The target is a bacterial ASCH domain-containing protein, and the site of interest is a patch of strands and neighboring loops on its surface. The binder is a 119-residue nanobody (VHH).

Target sequence: MNHLAIFTDSAIKDIFSGKKTIDSRFSLKRIPPFARVSSGDLVYIKKSGGKIMGQFKVKSVIFFDNLNEELFTKIKRDYNKYIKADKYFWNDHLESKYGTLMFISEVQPVLFPIYIEKRDRRPWVLLDDLKVVRHG

Starting nanobody: QVQLQESGGGLVQAGGSLRLSCAASGFTVSTADMGWYRQAPGKEREFVAAIYSSGSTNYADSVKGRFTISRDNAKNTVYLQMNSLKPEDTAVYYCAASRYRGSPLKGYWGQGTQVTVSS

Co-folded model of the target and the binder:
Amino acid sequence: MNHLAIFTDSAIKDIFSGKKTIDSRFSLKRIPPFARVSSGDLVYIKKSGGKIMGQFKVKSVIFFDNLNEELFTKIKRDYNKYIKADKYFWNDHLESKYGTLMFISEVQPVLFPIYIEKRDRRPWVLLDDLKVVRHG
Amino acid sequence: QVQLQESGGGLVQAGGSLRLSCAASGFTVSTADMGWYRQAPGKEREFVAAIYSSGSTNYADSVKGRFTISRDNAKNTVYLQMNSLKPEDTAVYYCAASRYRGSPLKGYWGQGTQVTVSS
Repeated sequence: MNHLAIFTDSAIKDIFSGKKTIDSRFSLKRIPPFARVSSGDLVYIKKSGGKIMGQFKVKSVIFFDNLNEELFTKIKRDYNKYIKADKYFWNDHLESKYGTLMFISEVQPVLFPIYIEKRDRRPWVLLDDLKVVRHG
Repeated sequence: QVQLQESGGGLVQAGGSLRLSCAASGFTVSTADMGWYRQAPGKEREFVAAIYSSGSTNYADSVKGRFTISRDNAKNTVYLQMNSLKPEDTAVYYCAASRYRGSPLKGYWGQGTQVTVSS
């Protein structure tokens, strides 16, 4: 399964430098990537503003479907050294019920520019094919 | 073993045309993303054009309308047709390939071919 996901500039920098080795996604509802990503899946790294910057392979995944504040705080304490998220990320997601931790491997920058059409603004999209968009 | 071999570079007058070729071996060009980068003295290597495995193409703004990328699957070769050349197009041009999209991408580069555009 191929995925397309939006990352912040700082997360992209930390992925490419090897500092960020876990990507975490939290939500109130059962939405991707929760229960929709597997070991061996490919994730395309999209910058906000439409550029695909690279990709990584999901080495392994942990799902949480019964999050509460206590478990969420434990996840932050145990994993944030690999997730590299700031205080605002953790505060913004405190009420989440679902979580996905994806262990990052095989990080590769893209060799040629790839753009996706503007109307798809979802932060995580399941893709069979990578869509190539017009001008450079 | 993957190899990319560029040819077709040289000296040309401003306004002229050149066609660069990139012959690939060790893989089938239609299964890869293929393209061209260039590097002028003292500058970073910059994207010029790509032809993706799908057949879609992409161009740097500086070359749109003047350059055309294409491929000939029978010859396992990618071309860059460069028209209306300008002195600022002077650079070493590199063919590049990114082979398989469904597993870790591995980038391959040719040796480069010099293009010099005189005024």

All structures and effects on binding here are a prediction model's estimates, not measurements. Each variant is built on the best design so far, the current lead, and compared with it. Numbering is sequential along each chain rather than by an antibody scheme.

## Variant 1: T31D and Y52L

With T31D in CDR1 and Y52L in CDR2, predicted binding drops. The first substitution adds a negative charge, and the second trades an aromatic ring for a smaller aliphatic group. Neither this variant nor the start can be placed reliably on the target, so contacts cannot explain the drop. The start remains the lead.

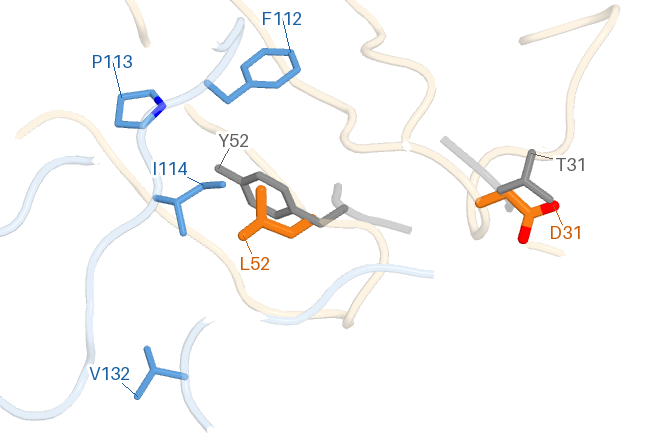
Y52L and T31D, with old side chains in gray, new ones in orange, and target Phe112, Pro113, Ile114 and Val132 in blue. Here and below, any dashes link polar atoms that lie close in one sampled model; the text counts only contacts that most of the models share.

## Variant 2: M34S and Y52L

Against the current lead, M34S in CDR1 together with Y52L is predicted to make a poorer binder. Again there is no trustworthy pose to interpret. Nanobody Met34 usually points into the domain's core, so serine might loosen the support for CDR1. Both variants so far share Y52L, which makes it a suspect, but neither isolates it.

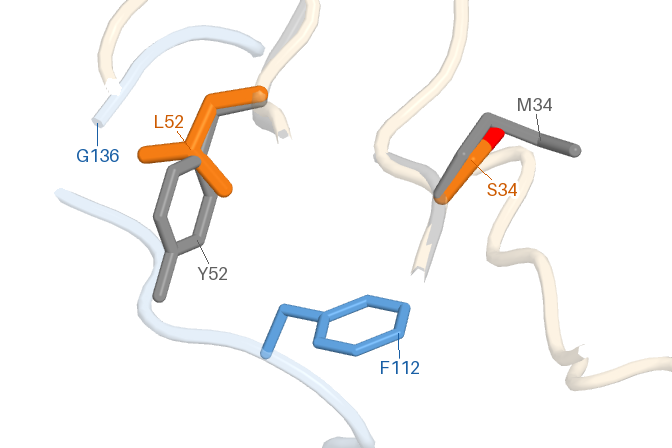
Y52L and M34S with target Phe112 and Gly136, the old binder overlaid on the new pose.

## Variant 3: S98Q

One would expect the S98Q variant to bind more tightly than the current lead. The model now settles on a pose, in which CDR3's Gln98 hydrogen-bonds to the backbone of target Pro109 and Leu111 and rests against Val110, Leu111 and Phe112 in the same loop.

Glutamine reaches farther than serine, and its amide can both donate and accept hydrogen bonds. That plausibly suits a stretch whose side chains are nonpolar and whose only polar partners are in the backbone. S98Q is carried forward.

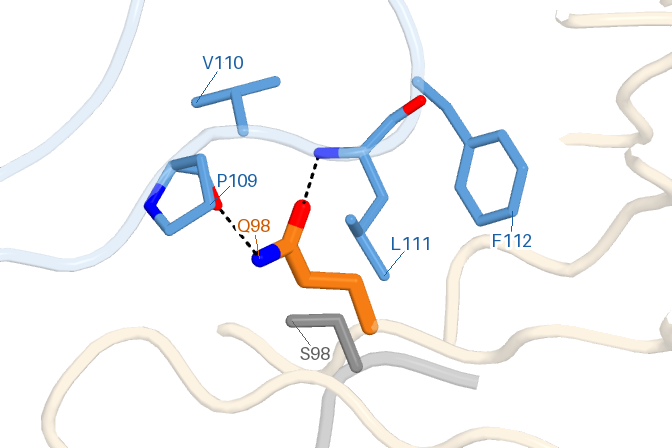
S98Q with target Pro109, Val110, Leu111 and Phe112.

## Variant 4: S103L and P104L

Carrying S103L and P104L in CDR3, the nanobody improves on the current lead in predicted binding. Its Ser103 has no consistent partner, whereas Leu103 lies against target Asn2, Tyr44, Leu127 and Val132, with its backbone hydrogen-bonded to target Tyr44 and Gln55. Binder position 104 contacts target Leu42 as either proline or leucine.

Elsewhere, binder Gly107 gains a backbone hydrogen bond to target Gln108, and binder Gln98 swaps its bond to target Pro109 for one to Phe112. Added nonpolar surface and release of proline's backbone constraint may both help. The pair is kept.

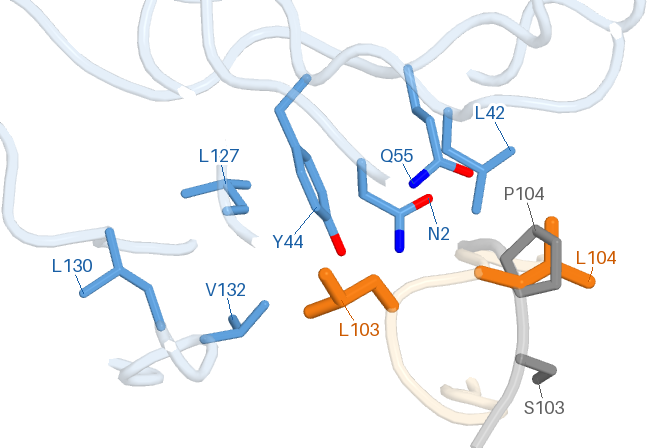
S103L and P104L with target Asn2, Leu42, Tyr44, Gln55, Leu127 and Val132, the old binder overlaid on the new pose.

## Variant 5: Y100K

The computed verdict on Y100K is that it destabilizes binding. In the current lead, CDR3's Tyr100 leans on target Ile114 and Arg134. Lysine gives up that packing and brings a positive charge near the arginine, so lost contact and repulsion are both likely causes. The lead is unchanged.

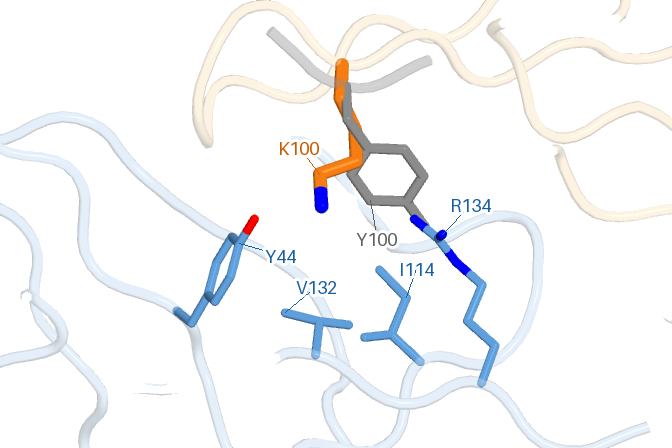
Y100K with target Tyr44, Ile114, Val132 and Arg134.

## Variant 6: Y100I

With Y100I, modelled binding rises. Isoleucine keeps the contact with target Ile114 and touches target Leu130 in place of Arg134. Binder Leu103 also moves onto target Leu130, leaving Leu127 and Val132. A compact hydrocarbon seems to match these aliphatic neighbors better than tyrosine's ring or lysine's charge. Y100I joins the lead.

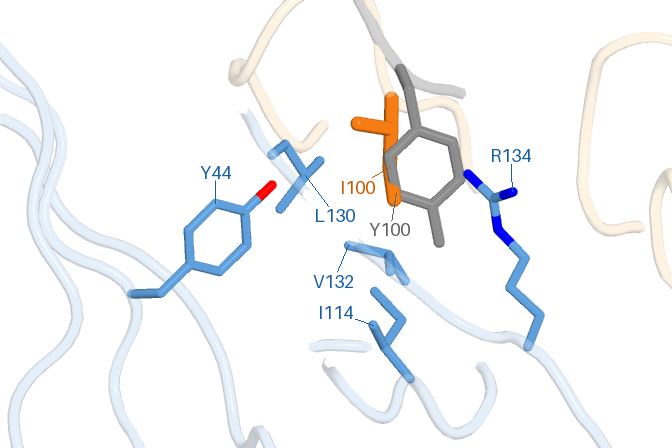
Y100I with target Tyr44, Ile114, Leu130, Val132 and Arg134.

## Variant 7: L104P

Against the current lead, the reversion L104P is predicted to give a poorer binder. Binder Leu104 sits against target Leu42, while proline only grazes target Glu106. The pose shifts, and binder Ile100 and Leu103 lose contact with target Ile114 and Asn2, respectively.

This isolates one half of the earlier leucine pair and suggests that Leu104 matters in its own right, perhaps because proline restricts the shape of CDR3. Leucine stays.

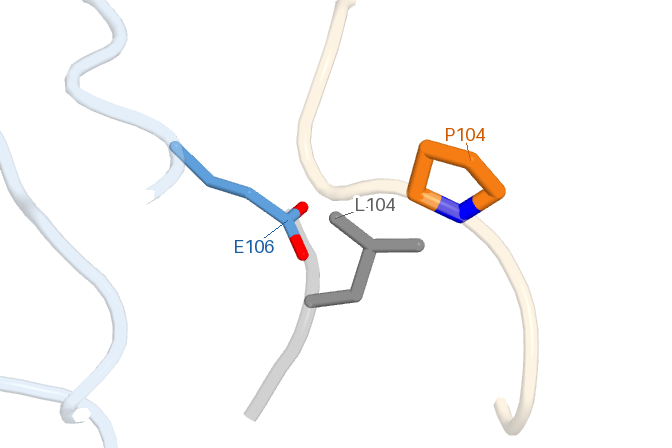
L104P with target Glu106, the old binder overlaid on the new pose.

## Variant 8: T57V and Y108I

One would expect the variant with T57V in CDR2 and Y108I in CDR3 to bind far more weakly than the current lead. Direct contacts do not explain this: before and after, binder position 57 has no stable partner and position 108 only brushes target Leu111.

The effect may be indirect, since binder Ile100 comes off target Ile114 and the binder's Leu103 backbone loses its bond to target Gln55. Neither substitution is kept.

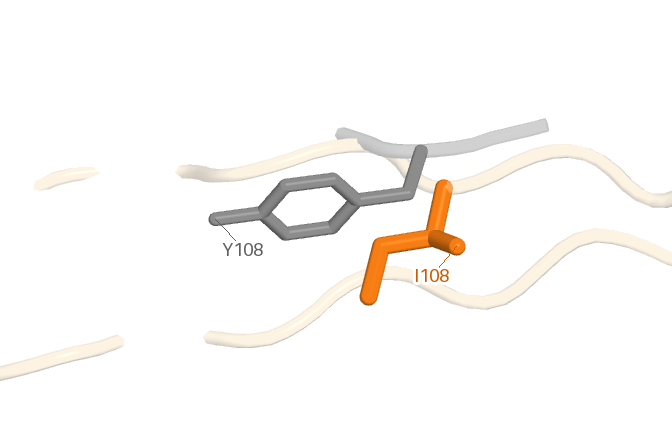
Y108I, with no target residue near enough to be drawn.

## Variant 9: Q98A and L103T

Carrying Q98A and L103T, the nanobody is severely impaired in predicted binding, and its placement becomes uncertain. Alanine lacks the amide that binder Gln98 offers to the backbone of target Leu111 and Phe112. Threonine is shorter and more polar than binder Leu103, which reaches target Asn2 and Leu130. Either loss could be costly, but their shares cannot be separated. The lead stands.

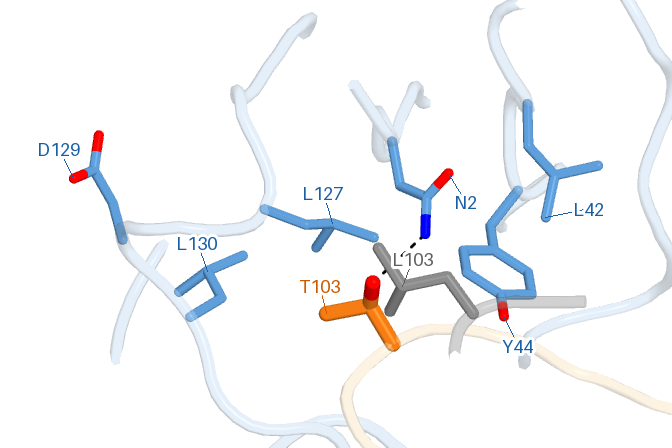
L103T with target Asn2, Leu42, Tyr44, Leu127, Asp129 and Leu130.

## Variant 10: I100T

For I100T, the model's verdict is a large loss of binding. Threonine branches like isoleucine but is smaller and carries a hydroxyl. It gives up the packing against target Ile114 and Leu130 and merely skims Arg134. Farther along CDR3, Leu105 separates from target Gln108 and Val110. Binder position 100 therefore appears to need nonpolar bulk, and isoleucine is retained.

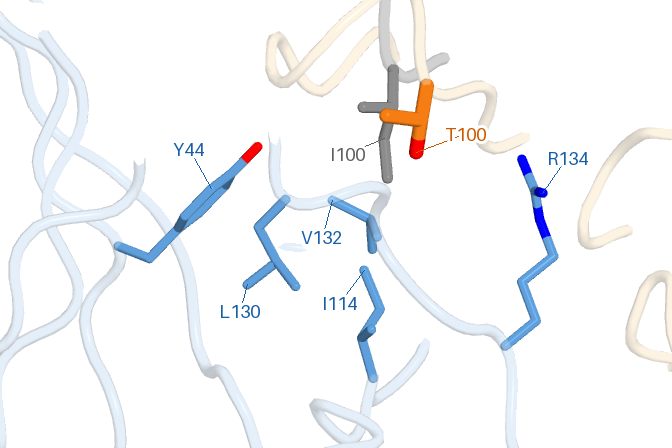
I100T with target Tyr44, Ile114, Leu130, Val132 and Arg134.

## Variant 11: A96F and G107K

With A96F and G107K in CDR3, predicted binding falls sharply, and no reliable pose remains. In the current lead, Ala96 touches target Phe112, and the binder's Gly107 backbone bonds to target Gln108. A phenyl ring may crowd the space that target Phe112 occupies, or lysine may disturb the end of the loop. Both readings are tentative, and the pair is dropped.

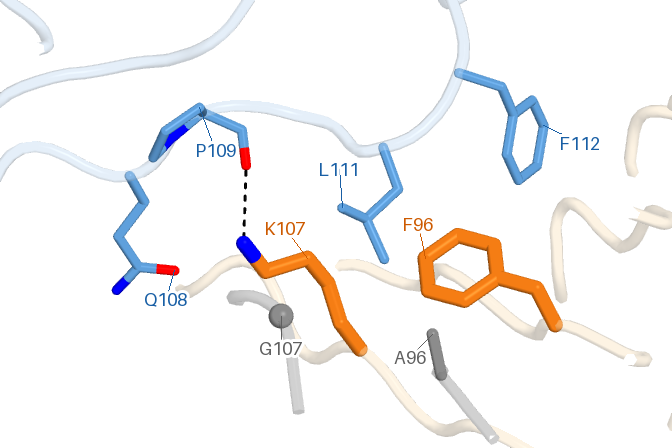
G107K and A96F with target Gln108, Pro109, Leu111 and Phe112.

## Variant 12: L105H

Against the current lead, L105H is predicted to leave a much poorer binder. CDR3's Leu105 nestles among target Tyr44, Gly54, Gln55, Gln108 and Val110, and its backbone bonds to Gln55. Histidine keeps only a glancing contact with target Gln108. Its flat, polar ring probably fits badly in this recess between the target's strands and loop. Leucine remains.

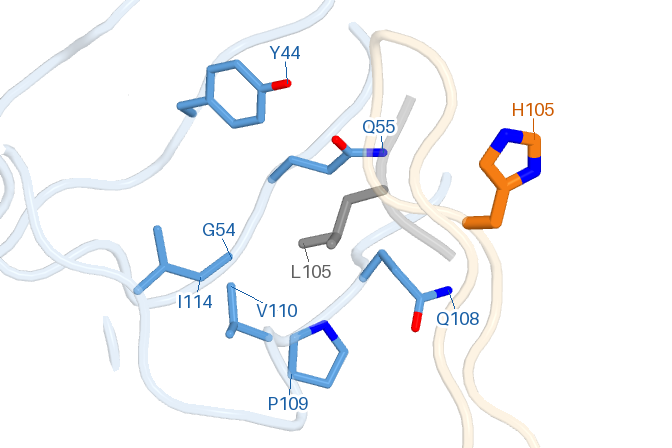
L105H with target Tyr44, Gly54, Gln55, Gln108 and Val110.

## Variant 13: A32D and G107N

One would expect the variant with A32D and G107N to bind more tightly than the current lead. Binder Asn107 preserves glycine's backbone bond to target Gln108, while its side chain bonds to the backbone of target Pro109 and meets Leu111. The nanobody's framework Tyr37 also gains contact with target Leu111.

CDR1 position 32 has no lasting target contact as alanine or aspartate. That makes G107N the likelier contributor, although it is not tested alone. Both are carried forward.

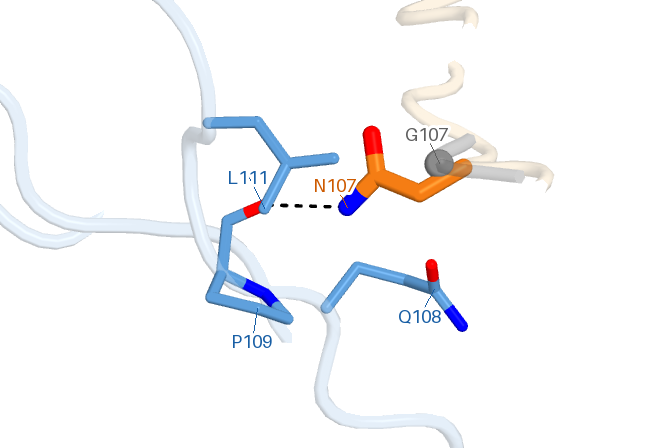
G107N with target Gln108, Pro109 and Leu111.

## Variant 14: I100R and N107G

Carrying I100R and N107G, the nanobody is greatly impaired in modelled binding. Its Arg100 still reaches target Ile114 but, like lysine earlier, puts a positive charge beside target Arg134. Binder Gly107 loses asparagine's hydrogen bonds and makes only faint contact with target Gln108 and Leu111. Repulsion and lost anchoring may both contribute, and neither substitution is adopted.

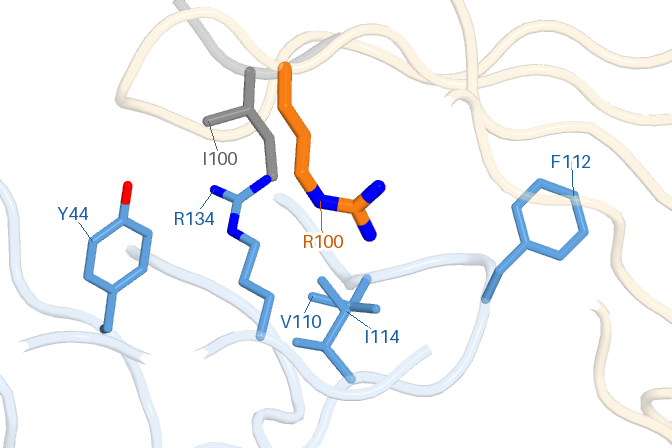
I100R with target Tyr44, Val110, Phe112, Ile114 and Arg134.

## Variant 15: L105I

The computed verdict on L105I is that it strongly destabilizes binding. Isoleucine retains the backbone bond to target Gln55 and the packing against Gln55 and Gln108, while exchanging target Val110 for Tyr44. Binder Asn107 loses its backbone bond to target Gln108. Branching closer to the main chain may nudge the loop, but such modest changes only partly explain so large an effect. Leucine is kept.

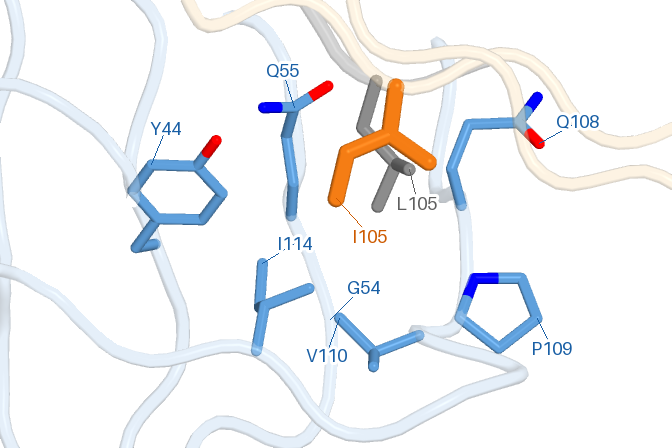
L105I with target Tyr44, Gly54, Gln55, Gln108 and Val110.

## What this target wants

The best design in the series is variant 13, predicted to bind far better than the start and with a confidently modelled interface. It carries A32D, S98Q, Y100I, S103L, P104L and G107N.

Final nanobody: QVQLQESGGGLVQAGGSLRLSCAASGFTVSTDDMGWYRQAPGKEREFVAAIYSSGSTNYADSVKGRFTISRDNAKNTVYLQMNSLKPEDTAVYYCAAQRIRGLLLKNYWGQGTQVTVSS

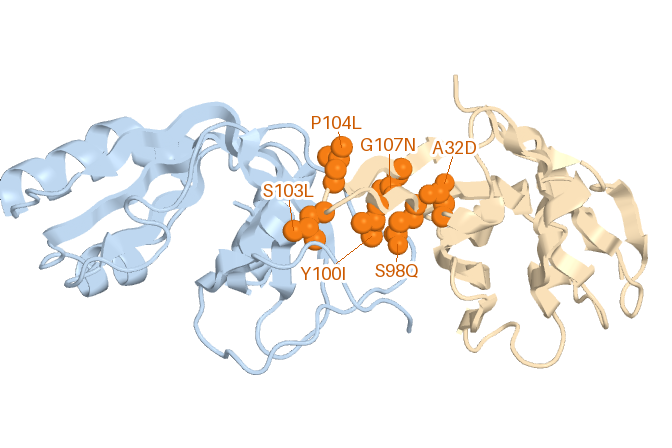
The whole final complex, with the target in pale blue, the binder in pale orange, and side chains that differ from the start as orange spheres.

The predictions favor a binder that covers the nonpolar side chains of the target's Gln108 to Ile114 loop while hydrogen-bonding to its backbone. Binder Tyr37, Phe47, Ala50, Tyr52 and Ala96 surround target Phe112, and binder Trp109 rests on target Leu111. Amide side chains suit binder positions 98 and 107, with the evidence clearest for Gln98.

Between those amides, the model prefers aliphatic residues: isoleucine at 100 against target Ile114, and leucines at 103, 104 and 105 against the target's strands, where the CDR3 backbone bonds to target Tyr44 and Gln55.

On the binder, the predictions argue against a positive charge or a small polar residue at 100, proline at 104, and histidine or even isoleucine at 105. Bulk at 96 and replacement of Tyr52 or Tyr108 also look risky, though that evidence comes only from paired substitutions.